# Designing a nanobody against POP5

The target is ribonuclease P/MRP protein subunit POP5 from Apiospora, possibly a single domain of it.

Target sequence: MVRIKERYLLVNILYPSEIGLKPGVPDVVVINQPTTDKLKPQALLNGIRAEVAHTFGDFGSGALEGGGLQVKYLSTATSTFILRITRAQYRMLWTALTFMDHVPVRDGKPCTFRVVHVSGTIRKVEEAAIRHARDLMFAVKDQAGEKEKATLEAMFGQAKRTRQAAAMPAPLNVDDDSGDEDMVDISDD

Starting nanobody, numbered sequentially along the chain: QVQLVESGGGLVQPRGSLRLSCAASGFTFSDYLMSWYRQAPGKEREMVSTIADVAGYTNYSDSVKGRFTISRDNAKNTVYLHMNSLKPEDTAVYYCNAKYKRLDPWGQGTQVTVSS

Predicted complex (target, then binder):
Amino acid sequence: MVRIKERYLLVNILYPSEIGLKPGVPDVVVINQPTTDKLKPQALLNGIRAEVAHTFGDFGSGALEGGGLQVKYLSTATSTFILRITRAQYRMLWTALTFMDHVPVRDGKPCTFRVVHVSGTIRKVEEAAIRHARDLMFAVKDQAGEKEKATLEAMFGQAKRTRQAAAMPAPLNVDDDSGDEDMVDISDD
Amino acid sequence: QVQLVESGGGLVQPRGSLRLSCAASGFTFSDYLMSWYRQAPGKEREMVSTIADVAGYTNYSDSVKGRFTISRDNAKNTVYLHMNSLKPEDTAVYYCNAKYKRLDPWGQGTQVTVSS
Repeated sequence: MVRIKERYLLVNILYPSEIGLKPGVPDVVVINQPTTDKLKPQALLNGIRAEVAHTFGDFGSGALEGGGLQVKYLSTATSTFILRITRAQYRMLWTALTFMDHVPVRDGKPCTFRVVHVSGTIRKVEEAAIRHARDLMFAVKDQAGEKEKATLEAMFGQAKRTRQAAAMPAPLNVDDDSGDEDMVDISDD
Repeated sequence: QVQLVESGGGLVQPRGSLRLSCAASGFTFSDYLMSWYRQAPGKEREMVSTIADVAGYTNYSDSVKGRFTISRDNAKNTVYLHMNSLKPEDTAVYYCNAKYKRLDPWGQGTQVTVSS
């Protein structure tokens, strides 16, 4: 009997189309704003299933069901969730998430789902979530200084927005999936 | 507006090989999930193979695994289907499909005939 390996995906919900719409609020706060509390785990699952059915048809719907998709964590306050699925199906799931363009609730806002980290253990994804929260806090500080800096640069000639925060289809810190034993699994799965 | 043009179909002997191409005219080809479907006479259209760059995703239907290989060349806006060990049951019209968000264009198809 072959042991089925799982993958955990850390996913951020981002709002890049809202950059610049909230005066006095740093862009990093706007893009990472809370999502609606109407987004429950079942609504998220239903939205993902609908996207897989649309994008991959009956083949994908069957593969997703066999993959055991679960929501392991959802925080609307931090616009972050963790999904569990089999190793065989996580790339299909990742592709579907990238194609979703609205929060999957009635009248859901336009958004982008960014897979930030993929791991064979939930512990590594939790560590990545903590690291991302810390990095977001530093970016909020830097963007406040960066807004002051951008104001000075506009007076003297140049401002630049980071394109990676606004339109990134791929996660920044993805464990390589080419070696299933390459995750730093502390052999406790 | 993405337009898809398939080419490379034709008549081939059993156990032969063929390469289909699907050229896309679109600005951000690398964002699209590219698929090959086929439809034999009197049958429903079925997925053959799918490729997406964003997650390094590829997949194949069970009937073609090990015989067909999908690839893409983003510089040429082209997806390929390399078909080896062809069988008469592979005879069909092969269609290229692209998906990105709500966009779902289709090509007009190219005929592949594997004669016995």

All structures and binding effects here are computed rather than measured, and they may be mistaken.

## 1. L33I

Gain, loss or no change from L33I? No real change is predicted. In the binder's CDR1, L33 rests against target F56 and F99. Isoleucine keeps both contacts and adds target T55 and T95, yet touching more residues brings no clear benefit. Either hydrophobic shape seems to suit this aromatic patch, and L33 stays.

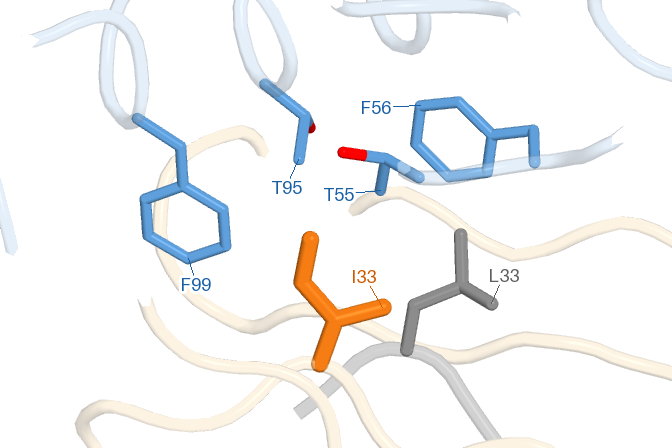
L33I beside target T55, F56, T95 and F99, with the old side chain gray, the new one orange and target residues blue. These views use one predicted model apiece and draw its polar contacts as dashes; a bond that most other predictions lack is treated as absent in the text.

## 2. V54Y and K101Y

Would V54Y and K101Y be worth keeping? No, predicted binding declines sharply. Binder V54 in CDR2 lies against target T98, while K101 in CDR3 grazes target H54, T98, F99 and D101. The mutant has no reliable modelled position on the target. Bulky rings may crowd these sites, but neither substitution can be blamed alone, and both are dropped.

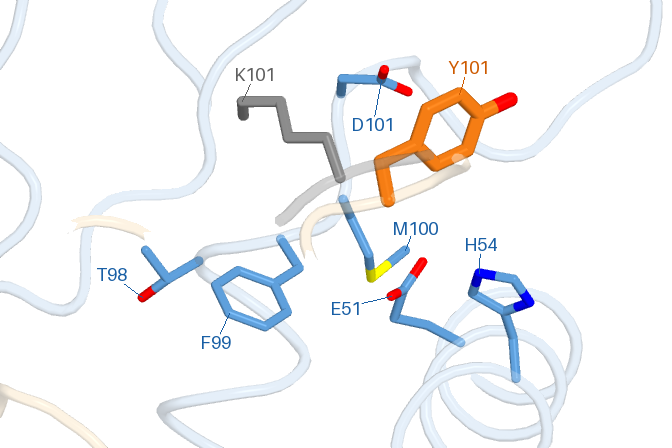
K101Y, overlaid on the parent's pose, near target H54, T98, F99 and D101.

## 3. D31N

Does D31N undermine what the parent sequence does well? No, it keeps pace in predicted binding. This CDR1 residue only brushes target F99, as either aspartate or asparagine, so its negative charge appears to matter little. The parent sequence is retained.

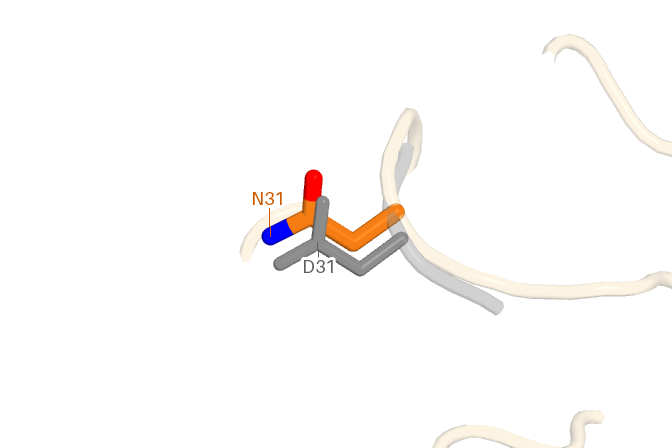
D31N, with no target residue close enough to draw.

## 4. D31L and Y57L

What happens to binding with D31L and Y57L? It is predicted to improve. Binder L31 still only skims target F99, and L57 in CDR2 keeps the tyrosine's contacts with target F56, R91 and M92. Leucine may fit that largely hydrophobic surface more comfortably, though the contacts do not show which substitution helps. Both enter the parent sequence.

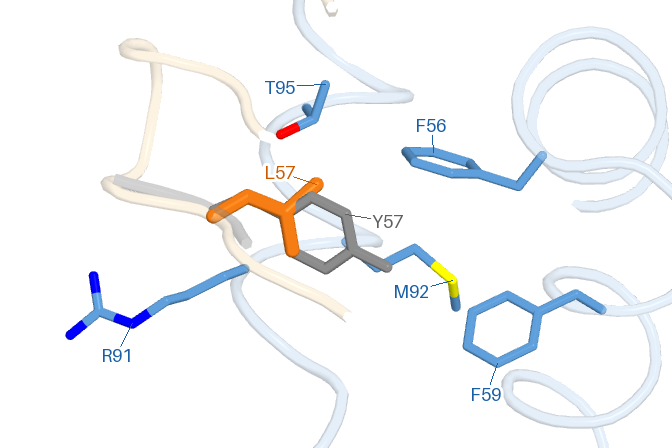
Y57L among target F56, F59, R91, M92 and T95.

## 5. V54S and R102Y

How do V54S and R102Y affect the thermodynamic favourability of binding? It falls steeply in the prediction. In the current parent sequence, V54 nestles against target T95 and T98, and R102 in CDR3 forms a salt bridge with target D101. Serine offers less nonpolar surface and tyrosine has no positive charge, so either could contribute. The mutant finds no dependable pose and is discarded.

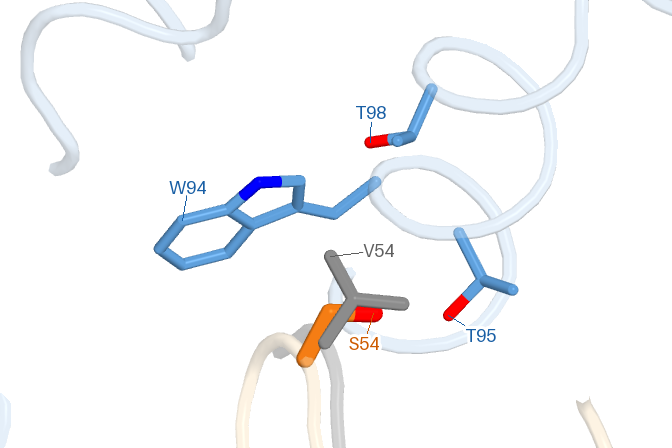
V54S, overlaid on the parent's pose, near target W94, T95 and T98.

## 6. N59D

Is N59D a gain, a loss or neither? A predicted gain. Binder residue 59 in CDR2 leans on target F59 both before and after, and the binder's framework residue M47 picks up a contact with target F56. Aspartate is close to asparagine in shape, so a subtle settling of the interface may be responsible; no new salt bridge explains it. D59 is carried forward.

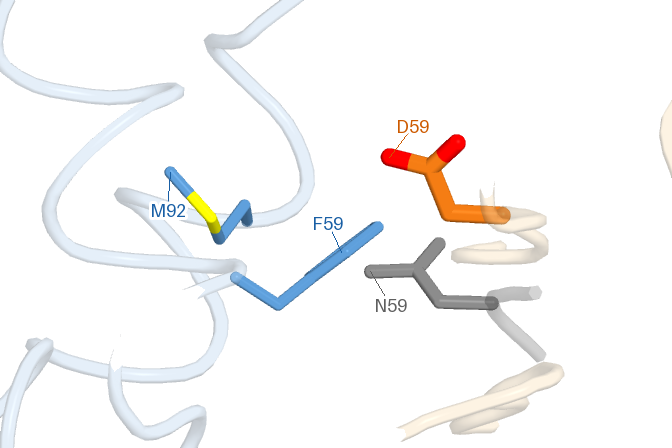
N59D beside target F59 and M92.

## 7. A55R

If A55R were adopted, would it be worth keeping? No, expected binding drops heavily. Binder A55 in CDR2 sits against target R91 and W94, and its backbone makes a hydrogen bond to R91. With arginine, no convincing pose emerges. A long side chain probably cannot fit where a methyl group does, and positive charge beside R91 may add to the cost. Alanine stays.

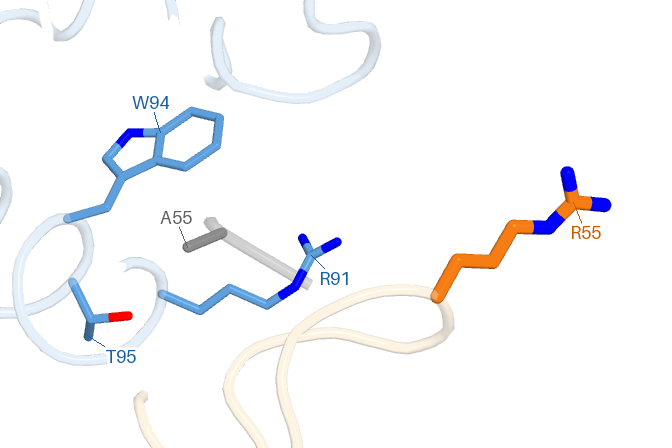
A55R, overlaid on the parent's pose, near target R91, W94 and T95.

## 8. A55L and R102N

Do A55L and R102N undercut the parent sequence? Yes, severely, according to the prediction. Leucine adds bulk where binder A55 meets target R91 and W94, and asparagine removes the charge that pairs binder R102 with target D101. The mutant's placement is uncertain and the two effects cannot be separated. Neither substitution is kept.

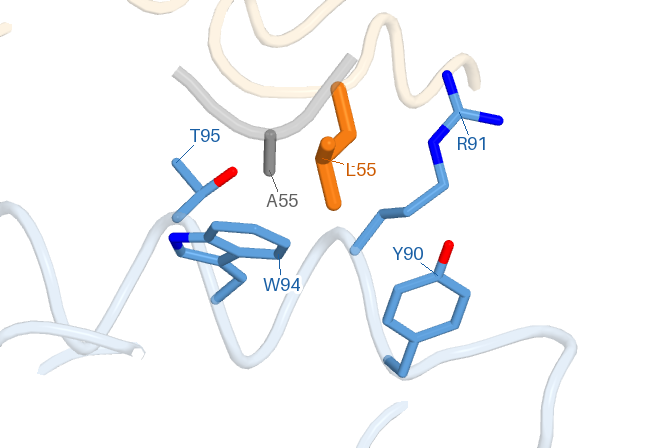
A55L near target Y90, R91, W94 and T95.

## 9. L57V and D59R

What becomes of binding if we go with L57V and D59R? It is modelled as much weaker, with no trustworthy pose. Valine may be too short to cover target F56, R91 and M92 as binder L57 does. Arginine reverses the charge and adds length where binder D59 meets target F59. Either could be at fault, and the parent sequence stands.

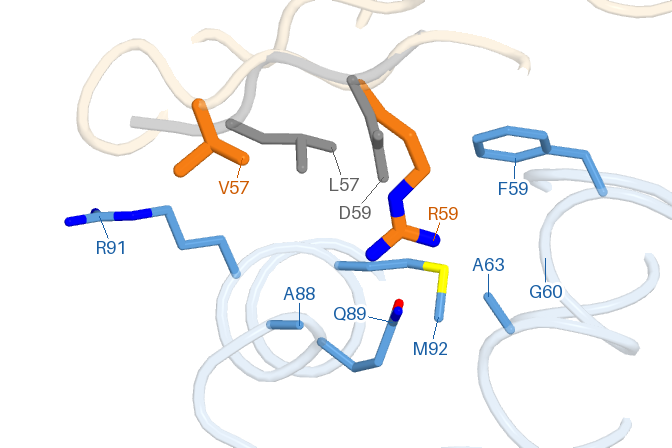
L57V and D59R, overlaid on the parent's pose, near target F59, R91 and M92.

## 10. D53R and R102K

How favourable is binding after D53R and R102K? Far less so, by prediction. Binder D53 in CDR2 has no lasting target contact, though reversing its charge could disturb the loop. Lysine at binder position 102 stays positive, but may not reproduce arginine's salt bridge with target D101. The mutant cannot be placed with confidence and is set aside, leaving lysine alone untested.

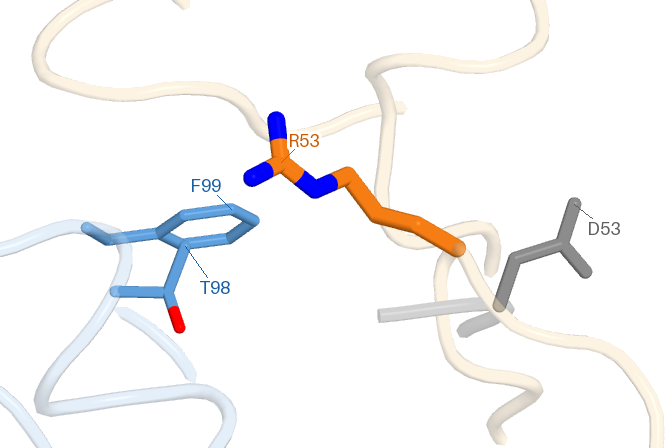
D53R, overlaid on the parent's pose, near target T98 and F99.

## 11. R102D

Gain, loss or no change from R102D? A large predicted loss. The salt bridge to target D101 disappears, the new aspartate merely grazes target H54, and the binder shifts position. This lone substitution shows that position 102 matters, plausibly because like charges now repel where opposite ones attracted. R102 remains.

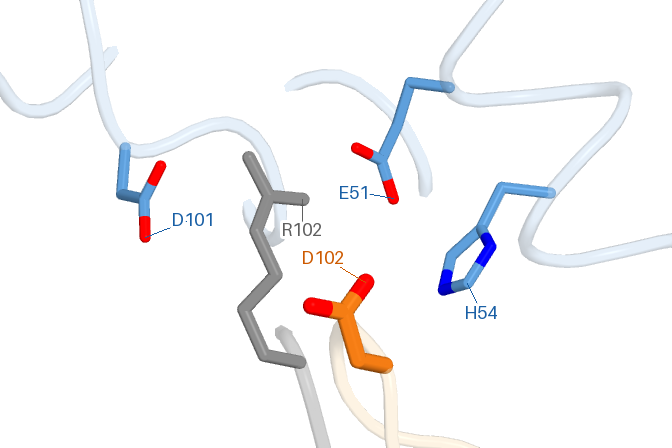
R102D with target E51, H54 and D101.

## 12. A55M and G56V

Are A55M and G56V worth adopting? No, computed binding declines greatly, and the pose becomes unreliable. Methionine again enlarges the binder's small contact with target R91 and W94. Binder G56 only brushes R91, but a branched valine could restrict the CDR2 backbone. Crowding and loop strain are both possible, and the pair is dropped.

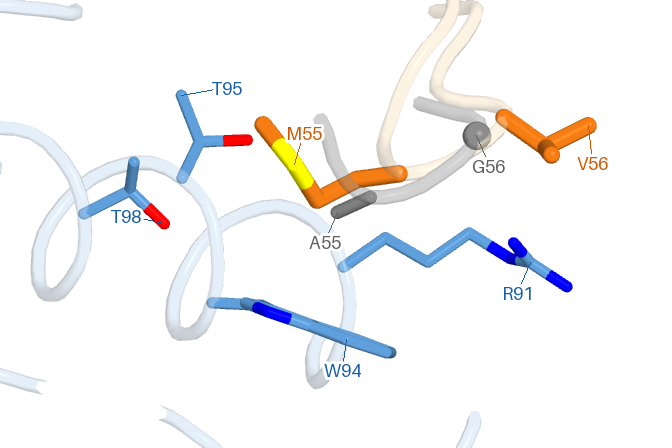
A55M and G56V near target R91, W94, T95 and T98.

## 13. G56N

Does G56N undermine the parent sequence? No, it builds on it, with better predicted binding. Binder N56 touches target R91 only lightly, just as glycine does, so the contacts leave the gain unexplained. Asparagine tolerates backbone turns that valine resists and might steady CDR2. N56 joins the parent sequence.

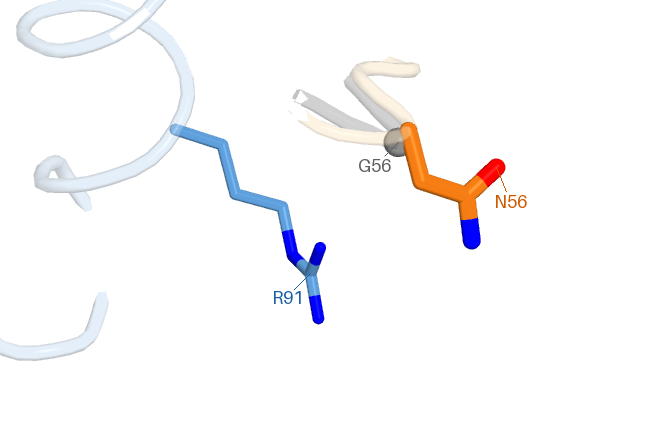
G56N beside target R91.

## 14. S30K

What happens to binding with S30K? Very little is expected to change. Neither serine nor lysine at this CDR1 position makes a steady contact with the target, so the added charge probably has no partner. S30 stays.

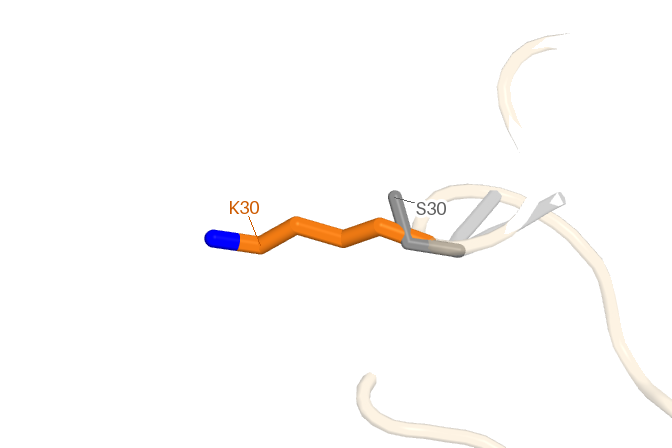
S30K, with no target residue within drawing range.

## 15. A55P and Y100D

How is the favourability of binding affected by A55P and Y100D? It is predicted to plunge, and no credible pose is found. Proline adds bulk and constrains the binder backbone that hydrogen-bonds to target R91. In CDR3, aspartate replaces the ring lying against target F99 with a small charged group. Either could do harm, and neither is kept.

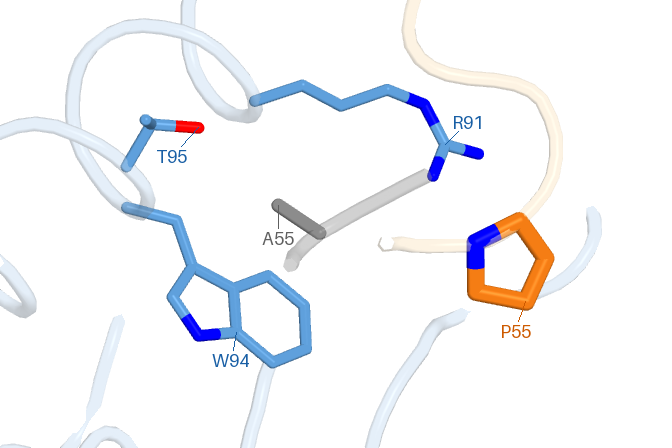
A55P, overlaid on the parent's pose, near target R91, W94 and T95.

## The resulting design

The best design comes from mutant 13 and carries D31L, G56N, Y57L and N59D. It is predicted to bind far better than the starting nanobody, with a confidently modelled interface.

Final sequence: QVQLVESGGGLVQPRGSLRLSCAASGFTFSLYLMSWYRQAPGKEREMVSTIADVANLTDYSDSVKGRFTISRDNAKNTVYLHMNSLKPEDTAVYYCNAKYKRLDPWGQGTQVTVSS

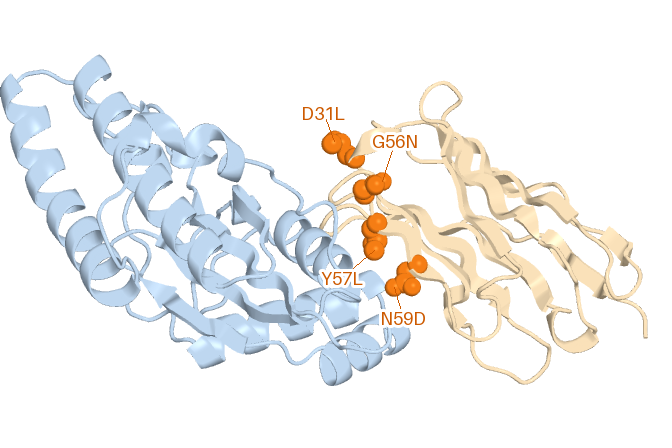
The whole final complex, with the target pale blue, the binder pale orange and side chains that differ from the start as orange spheres.

## What this target wants

The predictions favor nonpolar packing across the target's helices. Binder L33, M47, T50 and L57 gather around target F56, while L33, Y100 and K101 cover target F99 and K99 meets target T55. Position 33 accepts leucine or isoleucine. Leucine at 57, introduced together with L31, also reaches target R91, M92 and T95.

In CDR2, the predictions favor alanine at 55, with its backbone hydrogen bond to target R91, asparagine at 56, and aspartate at 59 against target F59. Valine at 54, against target T95 and T98, is the safest choice, although its replacements come only in pairs. Arginine is also favored at 102, even though its earlier salt bridge to target D101 is not among the final model's contacts.

The clearest things to avoid are arginine at binder position 55 and aspartate at 102, each a large predicted loss on its own. Paired substitutions also counsel caution over other bulky residues at 55 and the loss of the ring at 100. Polar swaps at peripheral positions 30 and 31 make little predicted difference.